User: The target is branched-chain-amino-acid aminotransferase, and the binder is an 84-residue minibinder.

Target sequence: MRYSIQINKANTSKVSEIDLNSLLMGTHFTDHVFICDYQNGQWQQPRIEPLALIPTHPAAMALHYGQAIFEGMKATLGTNGTPILFRPQDNAKRLNNSADRMGMPLFPEDLFVEALKKFTALEKNWIPQAKGSALYIRPFMYADEAFIGMRAATSYKFIIMASPTKPMYAQKIKLFVEKKFIRAANGGTGEAKTAGNYAAAIRPTELAKAKGYDQVLWLDAQHFEYIQEVGTMNIFFKINGQFYTPNLTGTILSGITRMSVITLLKSKGFAVTERPITITEIIEAFDKGTLEEAFGTGTAVGIAMIKEIGNSTFTITLPNENPISVWVNDTLNAIKTQEIQDEFGWTLEV

Starting binder: YREEILSTSRDMLRYLQENLDSQSAQYVIYVIQELIEDVEESDKEEALRNAVKQLADSHEYVKNEMEPGKVEEFRERIERLLRR

Predicted structure:
């Protein structure tokens, strides 16, 4: 069924009041939101309307029991000033994997993509033009039923909003190897992009920052040996001319940038192996002088280049020279802005 | 060296516990308590140097909430430790 999205434009735009090139992610918001309500077992009329406060009952179930999921993507400008989305159908699929895990209703994936296109077109003047900047787009769904009790909610809201942003990391980052706290365990929610996983990570991340690190390197819950994620990013290592990234086992989010990087590296002729990777083998690779590059991947971050990995018992220093990491970052950005041909069909013109 | 690390860490810990109640101070209190335990349990020079580095970074993390005189006092003590 084709969707008819009702559009109620804002009378005025706030974009002229904002220096788009200086904004941190999540500090300023665009003029509109997309909203679709789930009620009576079905999704209701989708709409775009001016950004406004949403009245919320104190008993809204997401505020108590955490049925809340989200996505993240960026819009950029192409060479002709056309808005560009990157792999938006994959975000639609990943939202529904999270919805399924959290006992939430599935959102129609074709509506997800159509809503993104219409919303992004309407907000195109909010897309920063400075190199590395983007419009960060936040689709999310939460249980809004007013009820105190342990069951799946019967009503939900799906919302798309956006915030212009400059690059998250201007410099290479330092990683704290966490040995006390975990991100995910087998059978948990680690494969879902759910708010509760991020809330649980706040304190360990702030402790790592107080120790002088930029992010946490998460290990497995059973042995504290197998590398999982970096903060909210996937991670890659270059060792003896080959690339390695932890395989997906239900405790690692299936990153869209991660899959793109695997494809891109293989297209350049590199071997890329998805397998279990231990912190011990990375320490050994460093000691032997075979650890060449390391970087994190994520939608908000893009490519985060790593200069140090350690904790109170050891320090790994990455070489200053990291040309393949730079090439990956530059190539992905060039594809997203149409500076080079999109060989893989990843971009969608809005 | 070890004793000076512990003395500086304990003095800073006491100051934070007695004078600040912010979230940032709570994080640094936890970090300093952890590094004190690590230093008390280890003879390894690498562990001691890592503890000094963490103490320096903790000071930087919380310094804007401290009295200027205390910021300078702890900065000087930590700088001496970093040079050894």
């Amino acid at each position: 069924m084709r969707y008819s999205i009702q559009i109620n434009k804002a009378n005025t735009s706030k974009v002229s009041e904002i220096d788009l090139n200086s904004l941190l992610m999540g500090t300023h918001f665009t003029d509109h939101v997309f909203i679709c309500d789930y009620q009576n077992g079905q999704w209701q009329q989708p709409r775009i309307e001016p950004l406004a406060l949403i009245p919320t009952h104190p008993a809204a179930m997401a505020l108590h029991y955490g049925q809340a999921i989200f996505e993240g993507m960026k819009a950029t400008l192409g060479t002709n000033g056309t808005p560009i989305l990157f792999r938006p159908q994959d975000n639609a699929k990943r939202l529904n994997n999270s919805a399924d895990r959290m006992g939430m209703p599935l959102f129609p994936e074709d509506l997800f993509v159509e809503a993104l296109k219409k919303f992004t077109a309407l907000e195109k003047n909010w897309i920063p033009q400075a190199k590395g900047s983007a419009l960060y787009i936040r689709p999310f769904m939460y249980a809004d039923e007013a009820f105190i009790g342990m069951r799946a909610a019967t009503s939900y809201k799906f919302i798309i909003m956006a915030s212009p942003t400059k690059p998250m990391y201007a410099q290479k980052i330092k990683l704290f190897v966490e040995k006390k706290f975990i991100r995910a365990a087998n059978g948990g929610t680690g494969e879902a992009k759910t708010a509760g996983n991020y809330a649980a990570a706040i304190r360990p991340t702030e402790l790592a920052k107080a120790k002088g690190y930029d992010q946490v390197l998460w290990l497995d819950a059973q042995h504290f040996e197998y590398i999982q994620e970096v903060g909210t990013m996937n991670i890659f290592f270059k060792i003896n001319g080959q690339f390695y990234t932890p395989n997906l086992t239900g405790t690692i989010l299936s990153g869209i940038t991660r899959m793109s990087v695997i494809t891109l590296l293989k297209s350049k002729g590199f071997a890329v192996t998805e397998r279990p990777i231990t912190i011990t083998e990375i320490i050994e690779a460093f000691d032997k002088g075979t650890l060449e590059e390391a970087f994190g991947t994520g939608t908000a971050v893009g490519i985060a280049m790593i200069k140090e990995i350690g904790n109170s018992t050891f320090t790994i220093t990455l070489p200053n020279e990291n040309p393949i990491s730079v090439w990956v970052n530059d190539t992905l950005n060039a594809i997203k802005t149409q500076e080079i041909q999109d060989e893989f069909g990843w971009t969608l013109e809005v | 060296y070890r004793e000076e690390i512990l003395s500086t860490s304990r003095d800073m810990l006491r100051y934070l516990q007695e004078n600040l109640d912010s979230q940032s101070a709570q994080y640094v209190i936890y970090v300093i308590q952890e590094l004190i335990e690590d230093v008390e349990e280890s003879d390894k020079e690498e562990a001691l140097r890592n503890a000094v580095k963490q103490l320096a970074d903790s000071h930087e993390y919380v310094k804007n909430e401290m009295e200027p005189g205390k910021v300078e006092e702890f900065r000087e003590r930590i700088e001496r430790l970093l040079r050894r």

What does the site look like?

Model: It includes a helical stretch of the target, with R203, E206, L207, K209, A210 and K211. Nearby are loop residues K180, F181, G212, S312 and T313, and strand residues N311, F314 and T315. The binder faces this surface with its second and third helices. All structures and changes in binding here come from computation, not measurement. Each round makes one swap in the template, meaning the best design so far.

User: What does Y61R do?

Model: Y61R underperforms the starting design in silico, so the template is unchanged. On binder helix 3, Y61 hydrogen-bonds to target E206 and rests against K209 and A210. With arginine, the binder cannot be placed reliably, so there are no new contacts to interpret. Losing the ring's fit is a plausible cause.

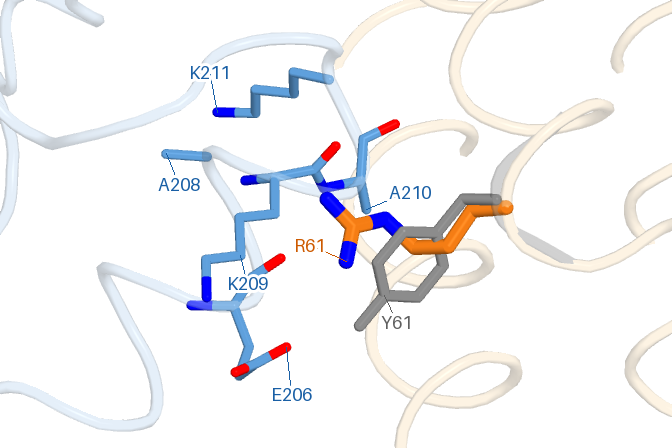
Y61R laid onto the earlier design's pose, with the old side chain in gray, the new one in orange, and target residues including E206, K209 and A210 in blue. Throughout, dashed lines are the polar contacts of just the one model drawn; only those that persist from model to model count as bonds in the text.

User: How does Y27I fare?

Model: The calculation favors Y27I, and it becomes the template. On binder helix 2, isoleucine lies against target E206 and L207 just as tyrosine does, while binder Y30 gains contact with target R203. The smaller hydrophobic side chain may let the helix settle more comfortably.

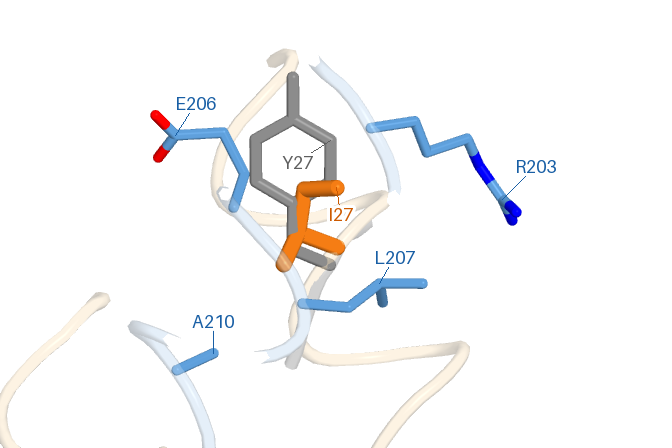
Y27I with target R203, E206, L207 and A210.

User: What about Y61V?

Model: Y61V is strongly disfavored by the calculation and is dropped. No dependable pose emerges. Valine cannot supply tyrosine's hydrogen bond to target E206, and it is probably too short to cover K209 and A210.

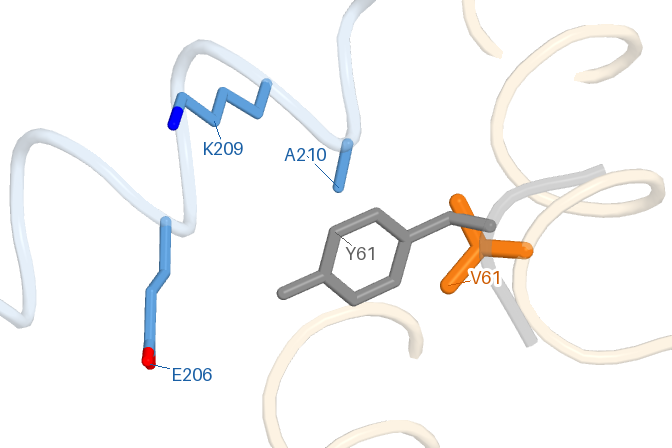
Y61V beside target E206, K209 and A210.

User: What happens with E46I?

Model: E46I outperforms the template in silico and is carried forward with Y27I. On binder helix 3, E46 has no consistent target contact, whereas isoleucine grazes target S312 through T315. Binder N50 also trades its hydrogen bond to the target's S312 backbone for bonds to the N311 backbone and T315. The benefit may come from that rearrangement as much as from isoleucine's light contact.

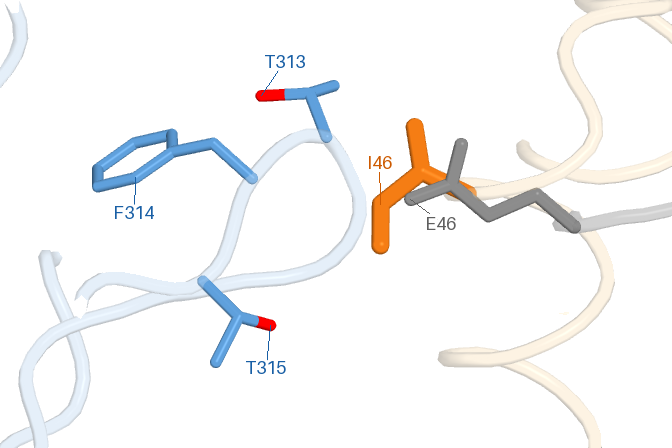
E46I with target T313, F314 and T315.

User: And Y61A?

Model: In silico, Y61A underperforms by a wide margin, so tyrosine stays. The binder's placement becomes uncertain here too. A methyl group presumably replaces neither the ring against target K209 and A210 nor the hydroxyl that bonds to E206.

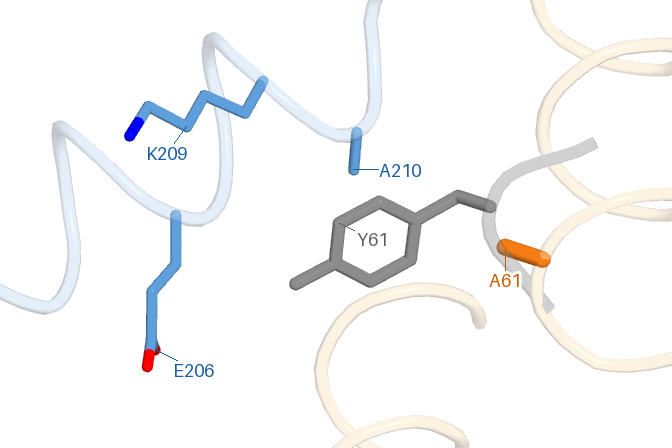
Y61A near target E206, K209 and A210.

User: How does E34Q compare?

Model: The calculation heavily disfavors E34Q, and it is set aside. E34, on binder helix 2, lies against target K180 and forms salt bridges with K180 and K211. Glutamine makes neither bridge and only brushes K180. Since the two side chains are similar in size, the missing negative charge is the likely cause.

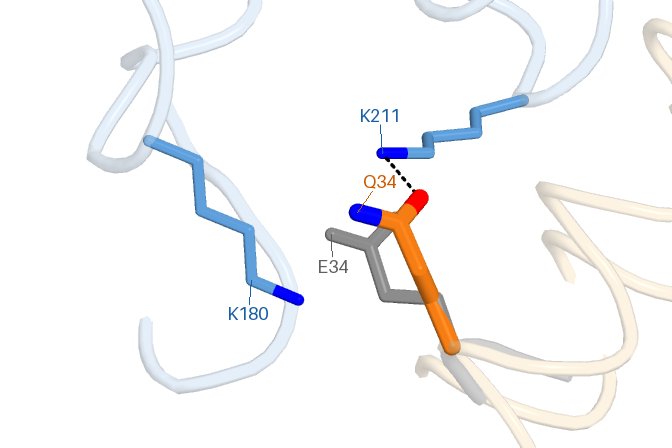
E34Q with target K180 and K211.

User: What does E34D do?

Model: E34D underperforms in silico, and the template keeps glutamate. Aspartate retains the salt bridge to target K180 but loses the one to K211, along with the packing against K180. Keeping the charge seems to soften the loss, but spanning both lysines apparently takes glutamate's extra methylene.

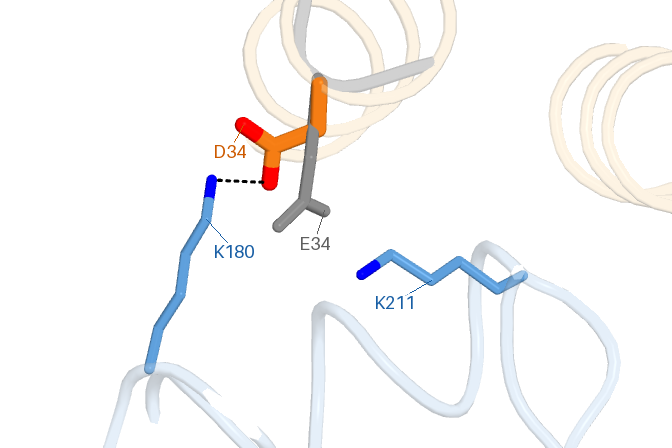
E34D beside target K180 and K211.

User: What about Y30W?

Model: Y30W is disfavored by the calculation and is not kept. On binder helix 2, Y30 sits against target R203 and L207. Tryptophan preserves those contacts and adds target F181, while binder I27 picks up target R203. These contacts do not explain the result, and touching more of the target is no guarantee of a better prediction.

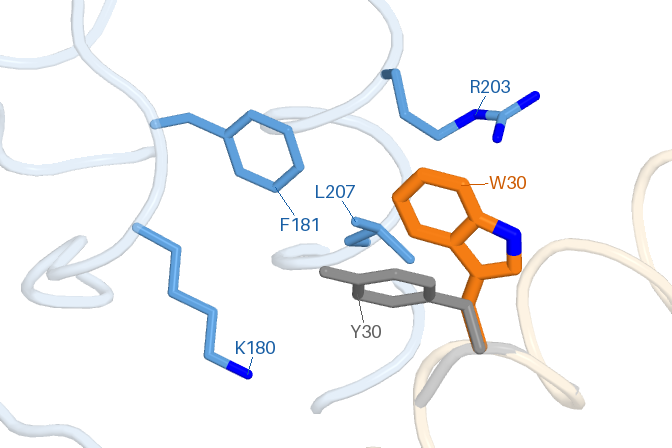
Y30W among target K180, F181, R203 and L207.

User: How does Y61R do on the current template?

Model: On the Y27I/E46I template, Y61R greatly underperforms in silico and is again discarded. Tyrosine's contacts with target E206, K209 and A210 give way to an unreliable pose. Arginine could in principle pair with E206, but that possibility does not appear to make up for the ring.

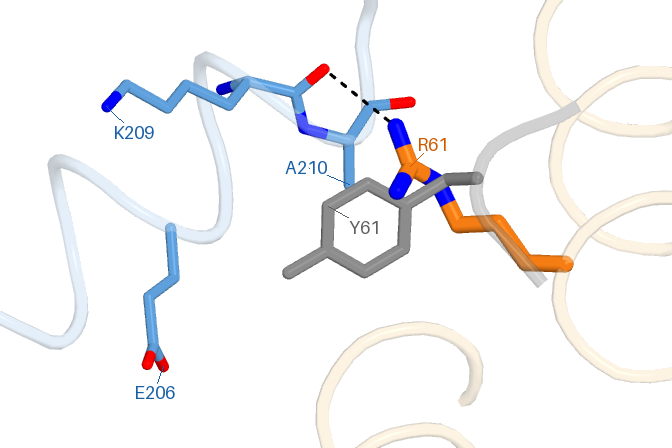
Y61R with target E206, K209 and A210.

User: What comes of N50K?

Model: N50K is sharply disfavored by the calculation, so asparagine remains. From binder helix 3, N50 hydrogen-bonds to the target's N311 backbone and T315 and nestles against S312. Lysine keeps only the T315 bond. Elsewhere, binder Y30 loses target R203 and binder D38 loses a hydrogen bond to target S312, although binder S58 gains one to the target's A210 backbone. A compact amide that both donates and accepts hydrogen bonds probably suits this spot better than a long, charged chain.

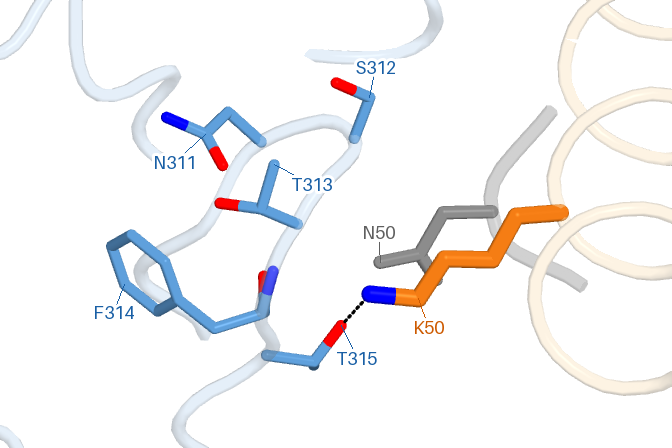
N50K alongside target N311 through T315.

User: And D57G?

Model: D57G outperforms the template in silico and joins Y27I/E46I. On binder helix 3, D57 presses against target K211 and G212, whereas glycine only skims K209 through G212. Binder S58 gains a hydrogen bond to the target's A210 backbone, and binder Y30 loses contact with target R203. Glycine usually costs helix stability, but removing the side chain here may let the backbones approach more closely.

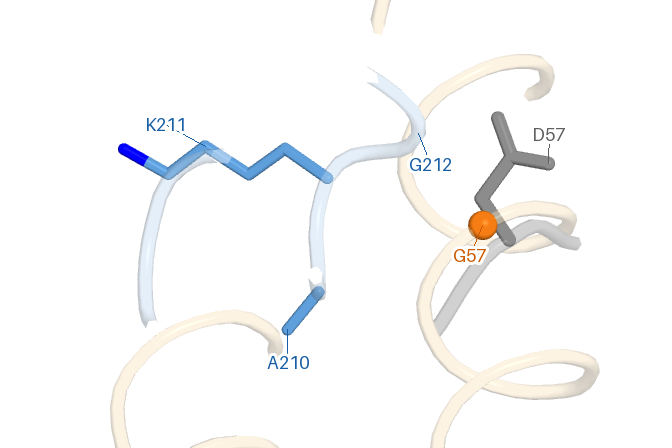
D57G with target A210, K211 and G212.

User: How does Q54R fare?

Model: The calculation disfavors Q54R, leaving the template as it is. Q54, on binder helix 3, leans on target K211. Arginine does too, but brings its positive charge close to that of the lysine, so repulsion is a reasonable explanation.

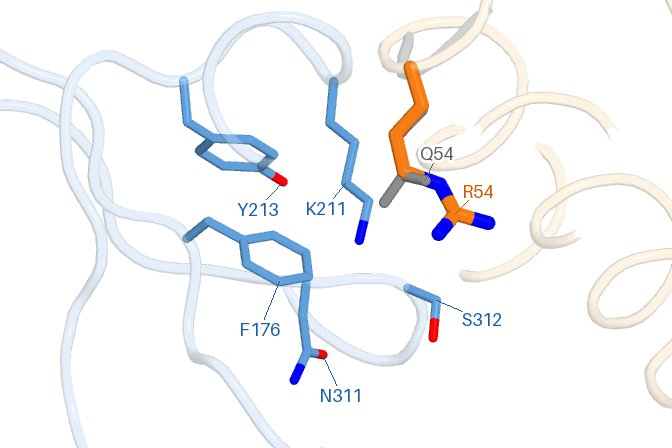
Q54R amid target F176, K211, Y213, N311 and S312.

User: What happens with V28P?

Model: V28P underperforms in silico and is left out. Binder V28 has only a glancing contact with target A210, and proline has no persistent contact at all. Proline lacks the backbone amide hydrogen that a helix uses, so disturbing binder helix 2 may matter more than losing that touch.

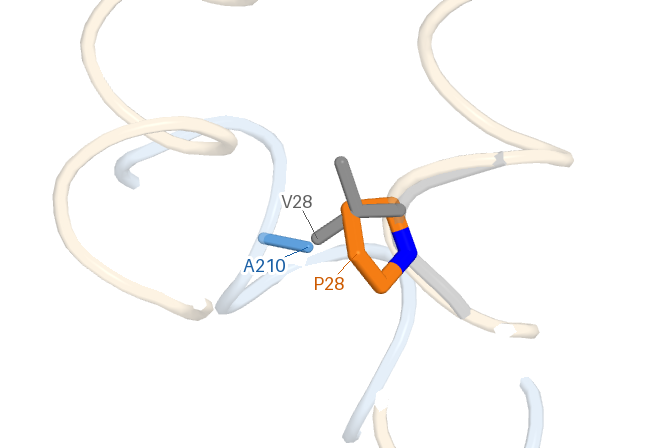
V28P near target A210.

User: What about K53R?

Model: K53R performs about level with the template in silico and is not adopted. On binder helix 3, K53 scarcely reaches target K211. Arginine forms a salt bridge with target E308 and a hydrogen bond to T315, but also approaches the target's positive K174. The attraction and repulsion may roughly cancel.

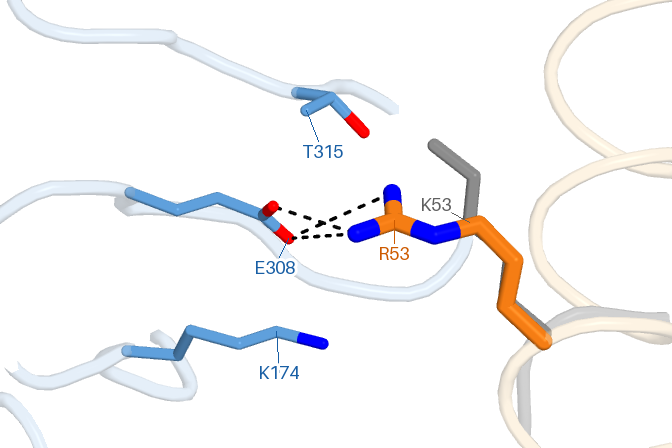
K53R with target K174, E308 and T315.

User: What does V31E do?

Model: V31E is strongly disfavored by the calculation, and valine stays. On binder helix 2, V31 fits against target L207 and K211, while the glutamate variant has no trustworthy pose. Despite the nearby lysine, this position seems to meet mostly hydrocarbon, where burying a charge would be costly.

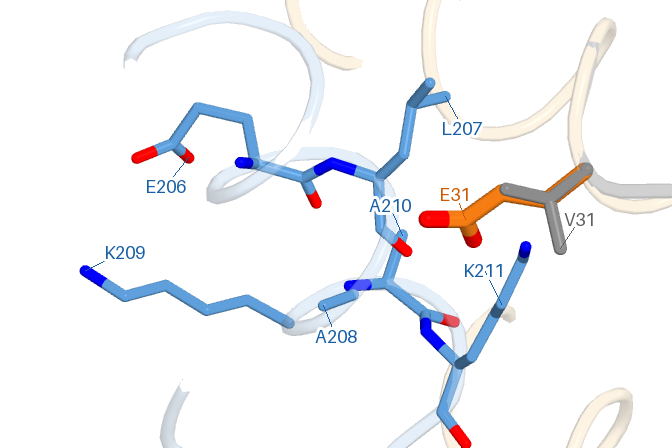
V31E laid onto the earlier design's pose, with target E206 through K211.

User: And V31Q?

Model: V31Q underperforms severely in silico, so the template holds. Glutamine keeps valine's contact with target K211 but loses L207, and binder E34 loses its salt bridge to target K211. Together with V31E, this suggests that a longer polar side chain fits poorly here, charged or not.

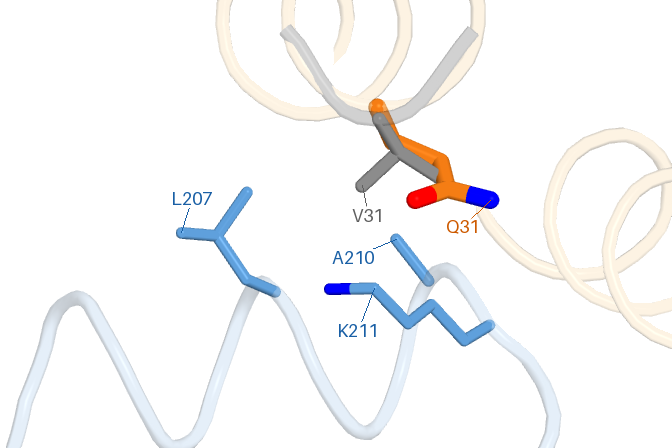
V31Q beside target L207, A210 and K211.

User: Which design is best overall?

Model: Y27I/E46I/D57G, which far outperforms the start in silico and has a confidently predicted interface.

Final binder: YREEILSTSRDMLRYLQENLDSQSAQIVIYVIQELIEDVEESDKEIALRNAVKQLAGSHEYVKNEMEPGKVEEFRERIERLLRR

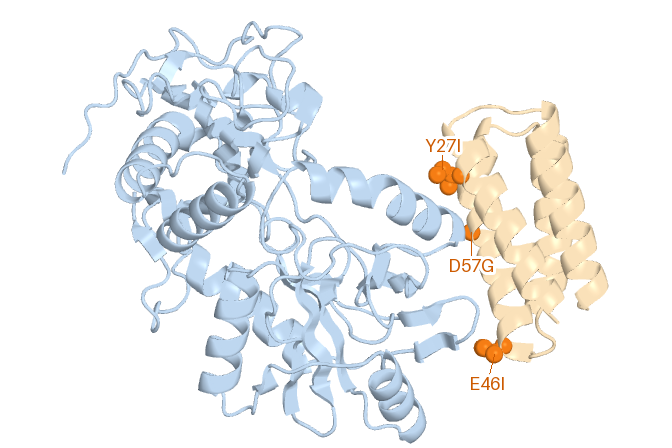
The whole final complex, with the target in pale blue, the binder in pale orange, and the side chains that differ from the start as orange spheres.

User: What does this target want from a binder?

Model: On binder helix 2, the predictions favor a hydrophobic patch around target L207: isoleucine over tyrosine at 27, tyrosine over tryptophan at 30, and compact, nonpolar valine at 31. Beside it they favor glutamate at 34, with the charge and reach to bridge target K180 and K211.

On binder helix 3, they favor tyrosine at 61 against target E206, K209 and A210, and asparagine at 50 for hydrogen bonds to target T315 and the backbone of N311 and F314. Neutral Q54 on the binder suits target K211, and binder S58 bonds to the target's A210 backbone. Isoleucine at 46 and glycine at 57 are preferred to the acidic residues they replace, perhaps because they help nearby hydrogen bonds form.

The predictions argue against arginine or small side chains at binder position 61, longer polar ones at 31, a neutral or shorter one at 34, positive charge at 50 or 54, and proline at 28.